# Editing a minibinder against a Chromobacterium VCBS domain-containing protein

The target is a VCBS domain-containing protein from Chromobacterium, possibly a single domain of it.

Target sequence: AKDGTAHDITVVVNGVNDAATFSGNDAGAVTEDLNVSAANTLDYSGKLNVADADQGQASFDTTRVDNKTNNLGSITIDADGNWHYSVDNAKVQYLGQGDTRTEVFTVYAKDGTAHDITVVVNGVND

Starting minibinder: DKFSKEEKIFFIKRMLKFLSNMQRFLQYAYDKYKDDDPDFEEAYQNALQRLVKMQILLQRLLKKLQ

Computed backbone of the complex, before any changes:
């Protein structure tokens, strides 16, 4: 059909209903002084899954991570949803046993749909 | 309402301490037993996720009460 005919046929693609959906691991935990890396960091790795049934946009935007809270650590995510949190162990030494800090990051599917990853930092007594 | 605001805060803080200690115990057990059973990795990750989610919810509630 001509381009005008394609424009006149309004198929309401359920794009709003087809926004990316998420499953898997969207939360992690690290503990001060536990499993400290050679670079003196606390690290947690997880995998968040994304699905888009209508368009096959089942991947993450690796260039966009927003800090939803005033985070001491940082996160990276690859296109497949493997994410890695890291924080300098020195920055969290102020936490005592039973004290926690919650760090929230926003990641995005390629279609712009947002999802939060939350990492809890647990303190210890020295 | 059976509990005062201060009693709710006290119970939530004690539960958060308990959950933090459980996370440390799970990490220790994982490090000790991770090579023994392929299914242990999945069980560990599932247990950790549930504990972290509970901790997040309780922290949210605590923040609302304070």
């Amino acid at each position: 059909a001509k381009d005008g005919t394609a424009h006149d046929i309004t198929v309401v693609v359920n794009g709003v209903n087809d926004a990316a959906t998420f499953s898997g691991n969207d939360a992690g935990a690290v503990t001060e002084d536990l499993n400290v890396s050679a670079a003196n960091t606390l690290d947690y790795s997880g995998k968040l899954n994304v699905a888009d049934a209508d368009q096959g946009q089942a991947s993450f935007d690796t260039t966009r991570v927003d800090n939803k809270t005033n985070n001491l650590g940082s996160i990276t995510i690859d296109a497949d949803g493997n994410w890695h949190y890291s924080v300098d162990n020195a920055k969290v030494q102020y936490l005592g046993q039973g004290d926690t800090r919650t760090e929230v990051f926003t990641v995005y599917a390629k279609d712009g749909t947002a999802h939060d990853i939350t990492v809890v930092v647990n303190g210890v007594n020295d | 309402d059976k509990f005062s605001k201060e009693e709710k805060i006290f119970f939530i803080k004690r539960m958060l301490k308990f959950l933090s200690n459980m996370q440390r115990f799970l990490q220790y057990a994982y490090d000790k037993y991770k090579d023994d059973d392929p299914d242990f990795e999945e069980a560990y990750q599932n247990a950790l996720q549930r504990l972290v989610k509970m901790q997040i919810l309780l922290q949210r509630l605590l923040k609302k009460l304070q």

All structures and binding outcomes here come from computation, not measurement.

## 1. Q55H

What does Q55H, in the binder's second helix, do to the starting design?

The predicted effect is positive. Glutamine touches target V120 and hydrogen-bonds to N122. Histidine keeps V120 but bonds to and rests against target T100 instead, so a ring that offers both a polar group and a flat face seems to suit these strand residues. This mutant becomes the reference, the best design so far, on which new edits are made.

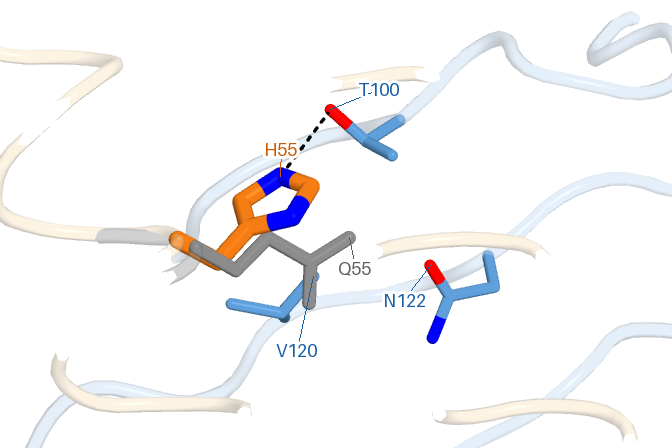
Q55H with target T100, V120 and N122; in close-ups the old side chain is gray, the new one orange and the target's residues blue. These views use one predicted model apiece and draw its polar contacts as dashes; only those that persist from model to model count as bonds in the text.

## 2. Q27Y and Q45E

How does the binder fare with Q27Y in the first helix and Q45E in the second?

It is expected to be a weaker binder. In the reference, binder Q27 hydrogen-bonds to target T31 and the A29 backbone, while binder Q45 bonds to target Y44. The mutant cannot be placed reliably. A bulky ring or a new charge could disturb these bonds, but neither edit can be singled out, and both are dropped.

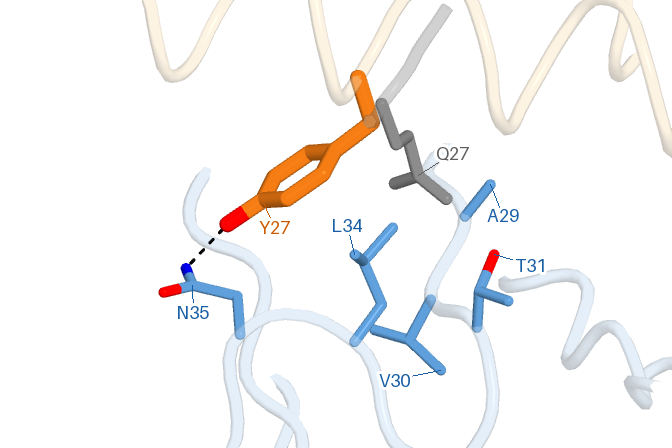
Q27Y with target A29, V30, T31, L34 and N35.

## 3. Q49R

What follows from Q49R alone, in the second helix?

The predicted effect is negative, so the reference stands. Glutamine hydrogen-bonds to target N25 and the A27 backbone. With arginine, the binder's position is uncertain. Those bonds may matter in this design, but there are no new contacts to explain the result.

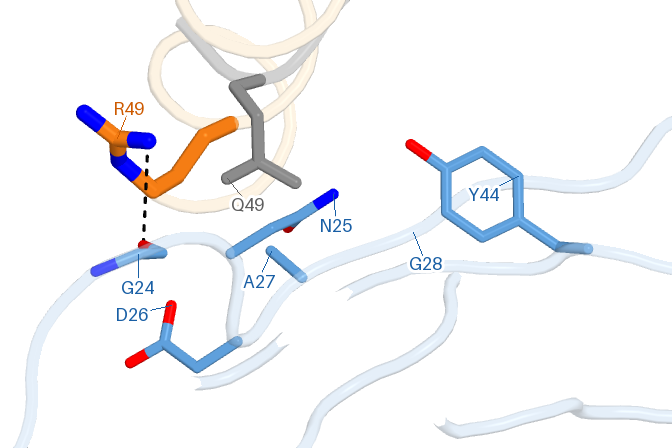
Q49R with target G24 through G28 and Y44.

## 4. Q23E and V52F

What happens when Q23E and V52F alter both helices?

A much weaker binder is expected, and the edits are discarded. Binder Q23 hydrogen-bonds to target N122, and binder V52 lies against target G28. No dependable arrangement emerges for the mutant. Glutamate cannot donate a hydrogen bond as glutamine does, and phenylalanine may be too large so close to the strand; either could be responsible.

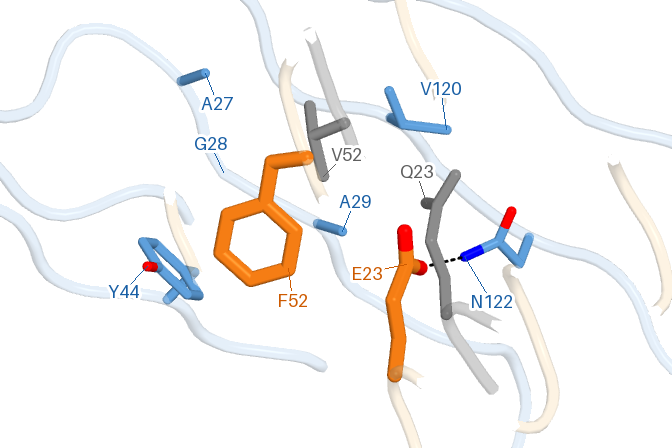
V52F and Q23E with target A27, G28, A29, Y44, V120 and N122.

## 5. Q27L and L48M

How do Q27L in the first helix and L48M in the second affect binding?

This mutant is expected to be a stronger binder and becomes the reference. Binder L27 gives up glutamine's hydrogen bonds to target A29 and T31 but nestles against A29, V30, T31, L34 and Y44, while its backbone bonds to N35. Binder M48 keeps leucine's contact with target Y44 and also reaches G28 and A29. Together they probably cover this largely nonpolar patch better.

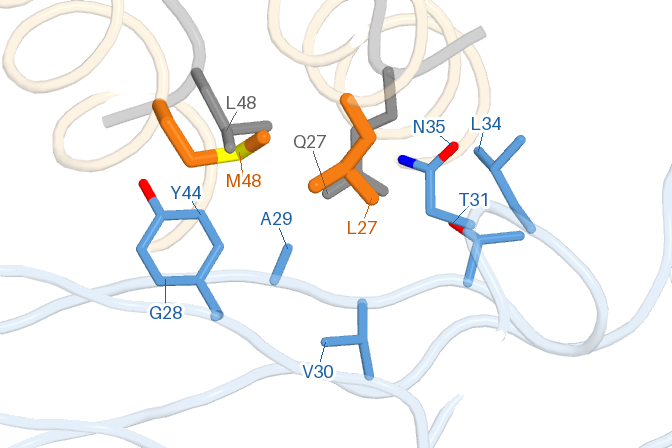
Q27L and L48M with target G28 through T31, L34, N35 and Y44.

## 6. Y44F and Q49R

What comes of pairing the binder's Y44F with Q49R, both in the second helix?

The predicted effect is about neutral, and the reference is unchanged. Binder F44 touches target Y44, just as the tyrosine does. Binder R49 forms a salt bridge with target D26 but loses glutamine's bonds to the G24 and D26 backbone and its contact with N25. These changes may roughly cancel.

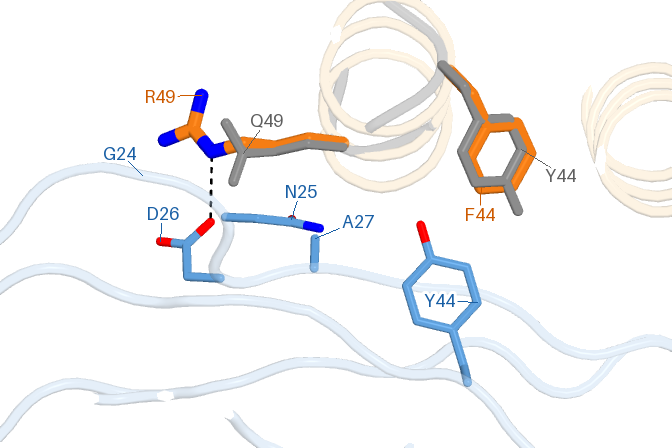
Binder edits Q49R and Y44F with target G24 through A27 and Y44.

## 7. K17H and V52Q

What is the result of K17H in the first helix with V52Q in the second?

The predicted effect is strongly negative, and neither edit is kept. Binder K17 has no lasting contact with the target, whereas binder V52 sits against target A27 and G28. The mutant's placement is unreliable. A longer, polar side chain on that small nonpolar surface is the likelier cause, though it is not tested alone.

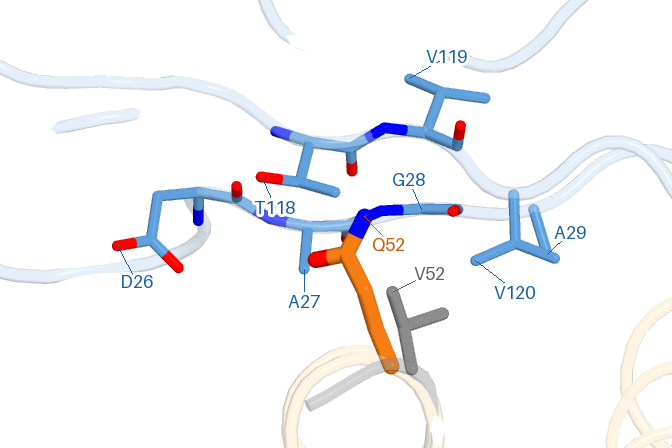
V52Q, overlaid on the reference's pose, with target D26 through A29 and T118 through V120.

## 8. S20I and R24N

What do S20I and R24N, a turn apart in the first helix, do together?

Their predicted effect is positive, and both are carried forward. Binder I20 trades serine's hydrogen bond to target N122 for close contact with T100 and N122. Binder N24 touches target T31, as arginine does, and adds a hydrogen bond to it. Elsewhere, binder V52 and I56 gain contact with target V120, while binder Q45 loses its bonds to target N25 and Y44. A snugger fit along the strands may outweigh the losses.

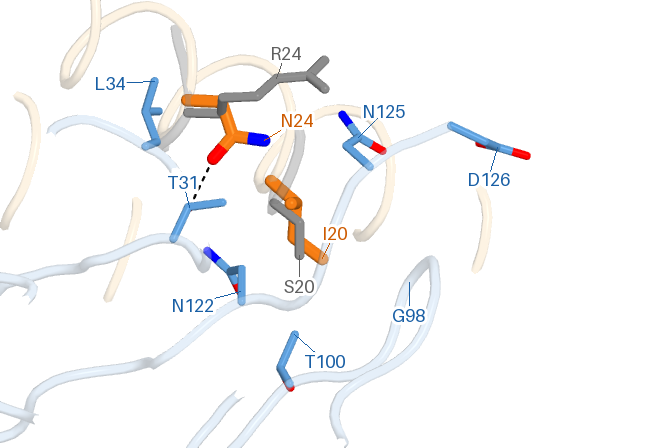
R24N and S20I with target residues including T31, L34, T100 and N122.

## 9. Y30I, E41V and Q49R

How does Y30I in the first helix fare alongside E41V and Q49R in the second?

A stronger binder is expected, making this the reference. Binder I30 only grazes target Y44, where tyrosine has no steady contact, and binder position 41 makes no lasting contact with either side chain. Binder R49 loses glutamine's bond to the target D26 backbone but forms a salt bridge with that residue, this time keeping the G24 backbone bond. Given the earlier Q49R mutants, arginine's value seems to depend on its surroundings, and it cannot take sole credit.

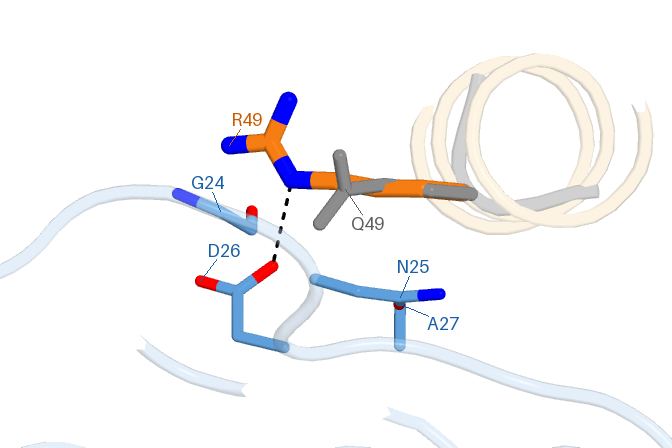
Q49R with target G24, N25, D26 and A27.

## 10. I56L

What does I56L, in the second helix, change?

Predicted binding stays about level, so isoleucine remains. Both isomers lie against target T102, T118 and V120, which suggests that this surface accepts either branching pattern.

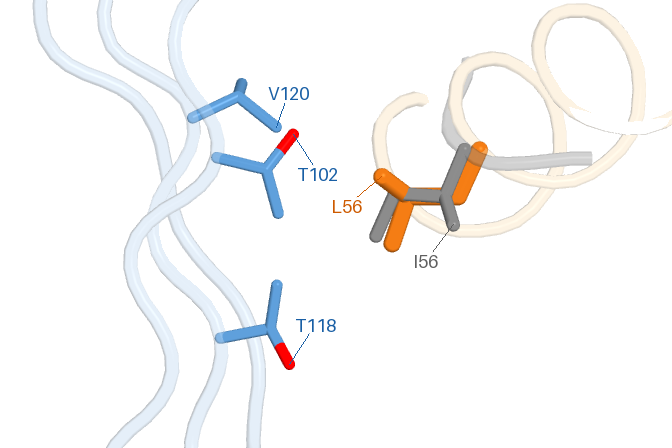
I56L with target T102, T118 and V120.

## 11. M48F and H55M

How does the second helix respond to M48F and H55M?

The mutant is expected to be a far weaker binder and is set aside. In the reference, binder M48 covers target G28, A29 and Y44, and binder H55 hydrogen-bonds to target T100. The mutant has no trustworthy binding position. A rigid ring may not fit where flexible methionine does, and M55 cannot replace histidine's bond, but the two effects cannot be separated.

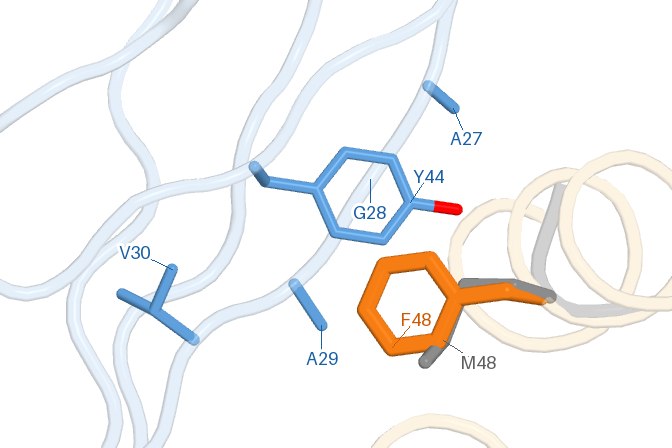
M48F, overlaid on the reference's pose, with target A27 through V30 and Y44.

## 12. Q45H and K53R

What is the outcome of Q45H and K53R, both in the second helix?

The predicted effect is negative, leaving the reference in place. Binder H45 touches and hydrogen-bonds to target Y44 but loses glutamine's bond to the S45 backbone. Binder R53 has no persistent contact, whereas lysine forms a salt bridge with target D26. Either loss could matter, and keeping a charge does not guarantee keeping its partner.

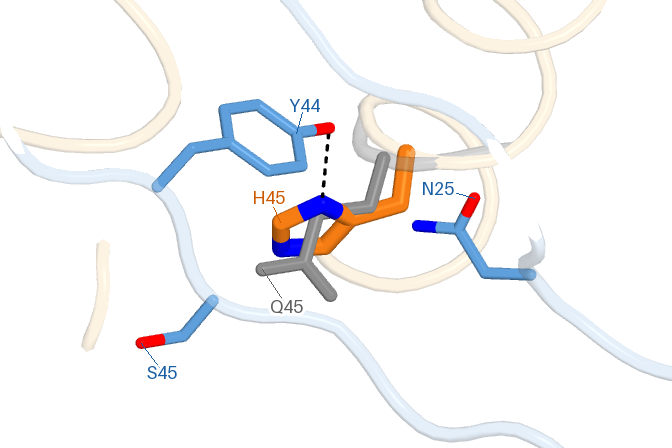
Q45H with target N25, Y44 and S45.

## 13. K2L and Y28I

What do K2L, in the binder's opening loop, and Y28I, in the first helix, bring about?

The result is expected to be a stronger binder, and it becomes the reference. Neither side chain at binder position 2 engages the target steadily. Binder Y28 only brushes target N35, while I28 leans against target L34. That nonpolar pairing is a plausible source of the gain, although K2L may contribute indirectly.

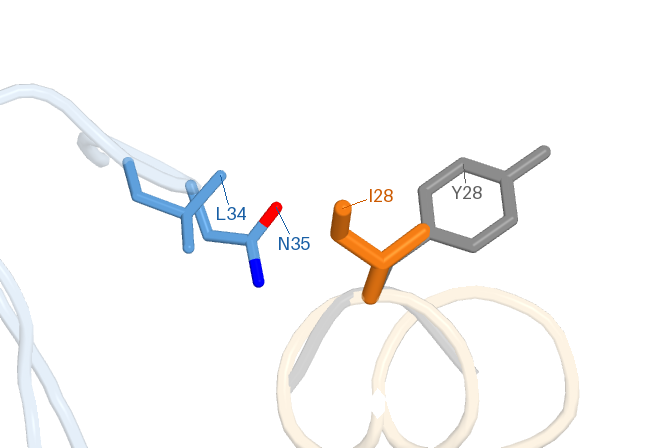
Y28I with target L34 and N35.

## 14. F11I and Q59L

What happens with F11I in the first helix and Q59L in the second?

The predicted effect is negligible, and neither is adopted. Binder position 11 has no stable contact before or after. Binder L59 replaces glutamine's hydrogen bond to target T100 with nonpolar contact. Threonine has both a hydroxyl and a methyl group, which may let it accept either partner.

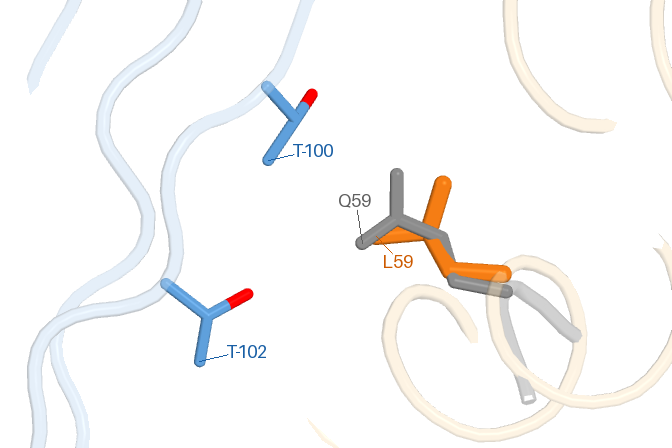
Q59L with target T100 and T102.

## 15. Q23Y and Q45N

How do Q23Y in the first helix and Q45N in the second compare with the reference?

Their predicted effect is sharply negative, so both are dropped. Binder Y23 touches target A29, V120 and N122 but lacks glutamine's hydrogen bond to N122. The shorter binder N45 bonds to target N25 and Y44 instead of the S45 backbone, and binder I56 loses target V120. The new contacts apparently fail to make up for those lost, though the contacts alone do not explain so large a drop.

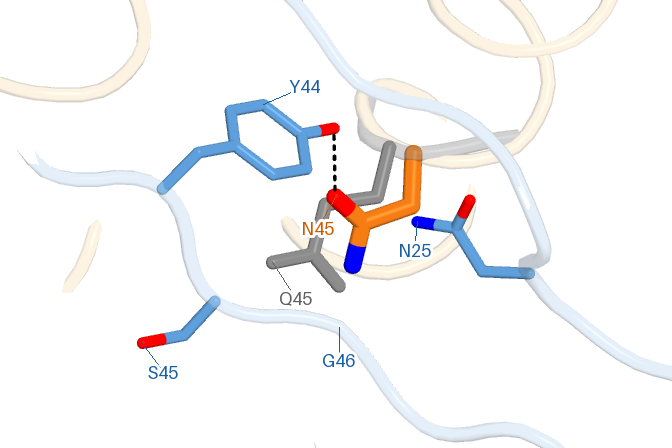
Q45N with target N25, Y44, S45 and G46.

## 16. I56L

What does I56L do in the current reference?

Again the predicted effect is roughly neutral, and the edit is not kept. Leucine meets target T102, T118 and V120, just as isoleucine does.

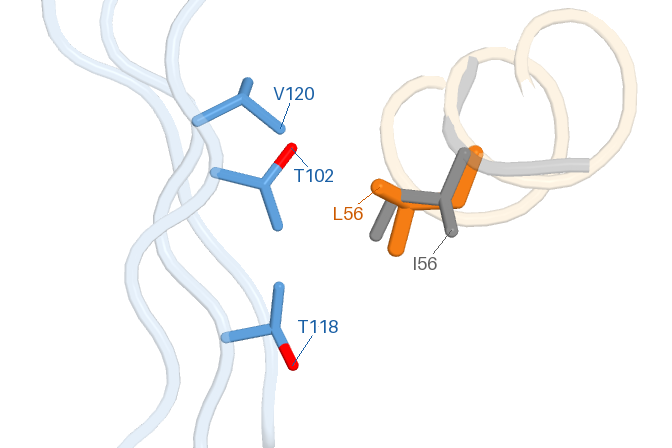
I56L beside target T102, T118 and V120.

## 17. A43S and I56L

What happens when A43S joins I56L in the second helix?

The mutant is expected to bind about as well as the reference, which stays. Binder position 43 makes no regular contact as alanine or serine. Binder L56 keeps target T102 and T118 but loses V120, apparently at little cost.

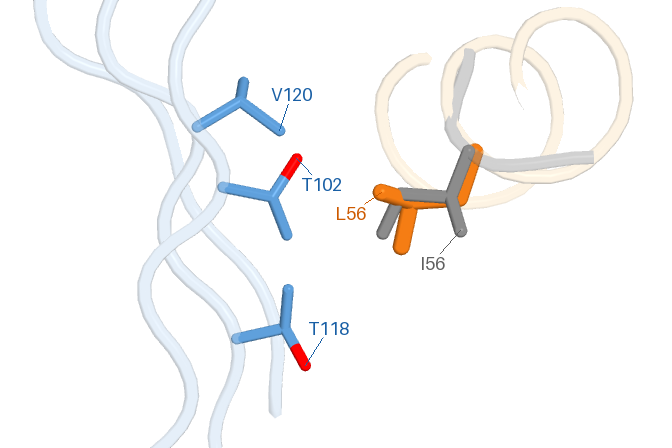
I56L with target residues T102, T118 and V120.

## What this target wants from a binder

The best design overall is mutant 13, which carries K2L, S20I, R24N, Q27L, Y28I, Y30I, E41V, L48M, Q49R and Q55H. It is expected to be a much stronger binder than the starting design, and its interface is modelled with confidence.

Final sequence: DLFSKEEKIFFIKRMLKFLINMQNFLLIAIDKYKDDDPDFVEAYQNAMRRLVKMHILLQRLLKKLQ

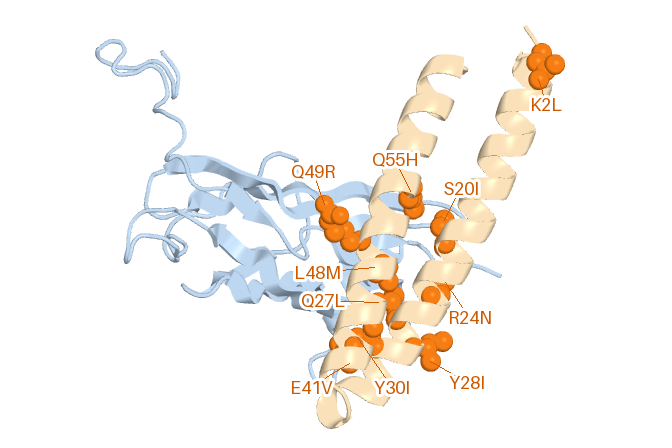
The whole final complex, with the target pale blue, the binder pale orange and side chains that differ from the start as orange spheres.

The predictions favor nonaromatic, nonpolar side chains over the target's strands and nearby loop. Binder L27 and M48 cover target A29 and Y44, binder I28 meets target L34, and binder I20 meets target T100 and N122. A compact V52 suits target A27, G28 and V120, while binder position 56 takes isoleucine or leucine against target T102 and T118.

They also favor specific polar partners: binder H55 for target T100, Q23 for target N122, N24 for target T31 and Q45 for the target's S45 backbone. Binder K53 and R49 pair with target D26, though arginine's value varies with context. Binder position 59 appears to tolerate glutamine or leucine.

The predictions argue against aromatic rings at binder positions 23, 27, 48 and 52, a polar residue at 52, and replacing Q23, Q45, K53 or H55. Those warnings all come from paired edits, so each is provisional. The one gain isolated to a single edit is Q55H.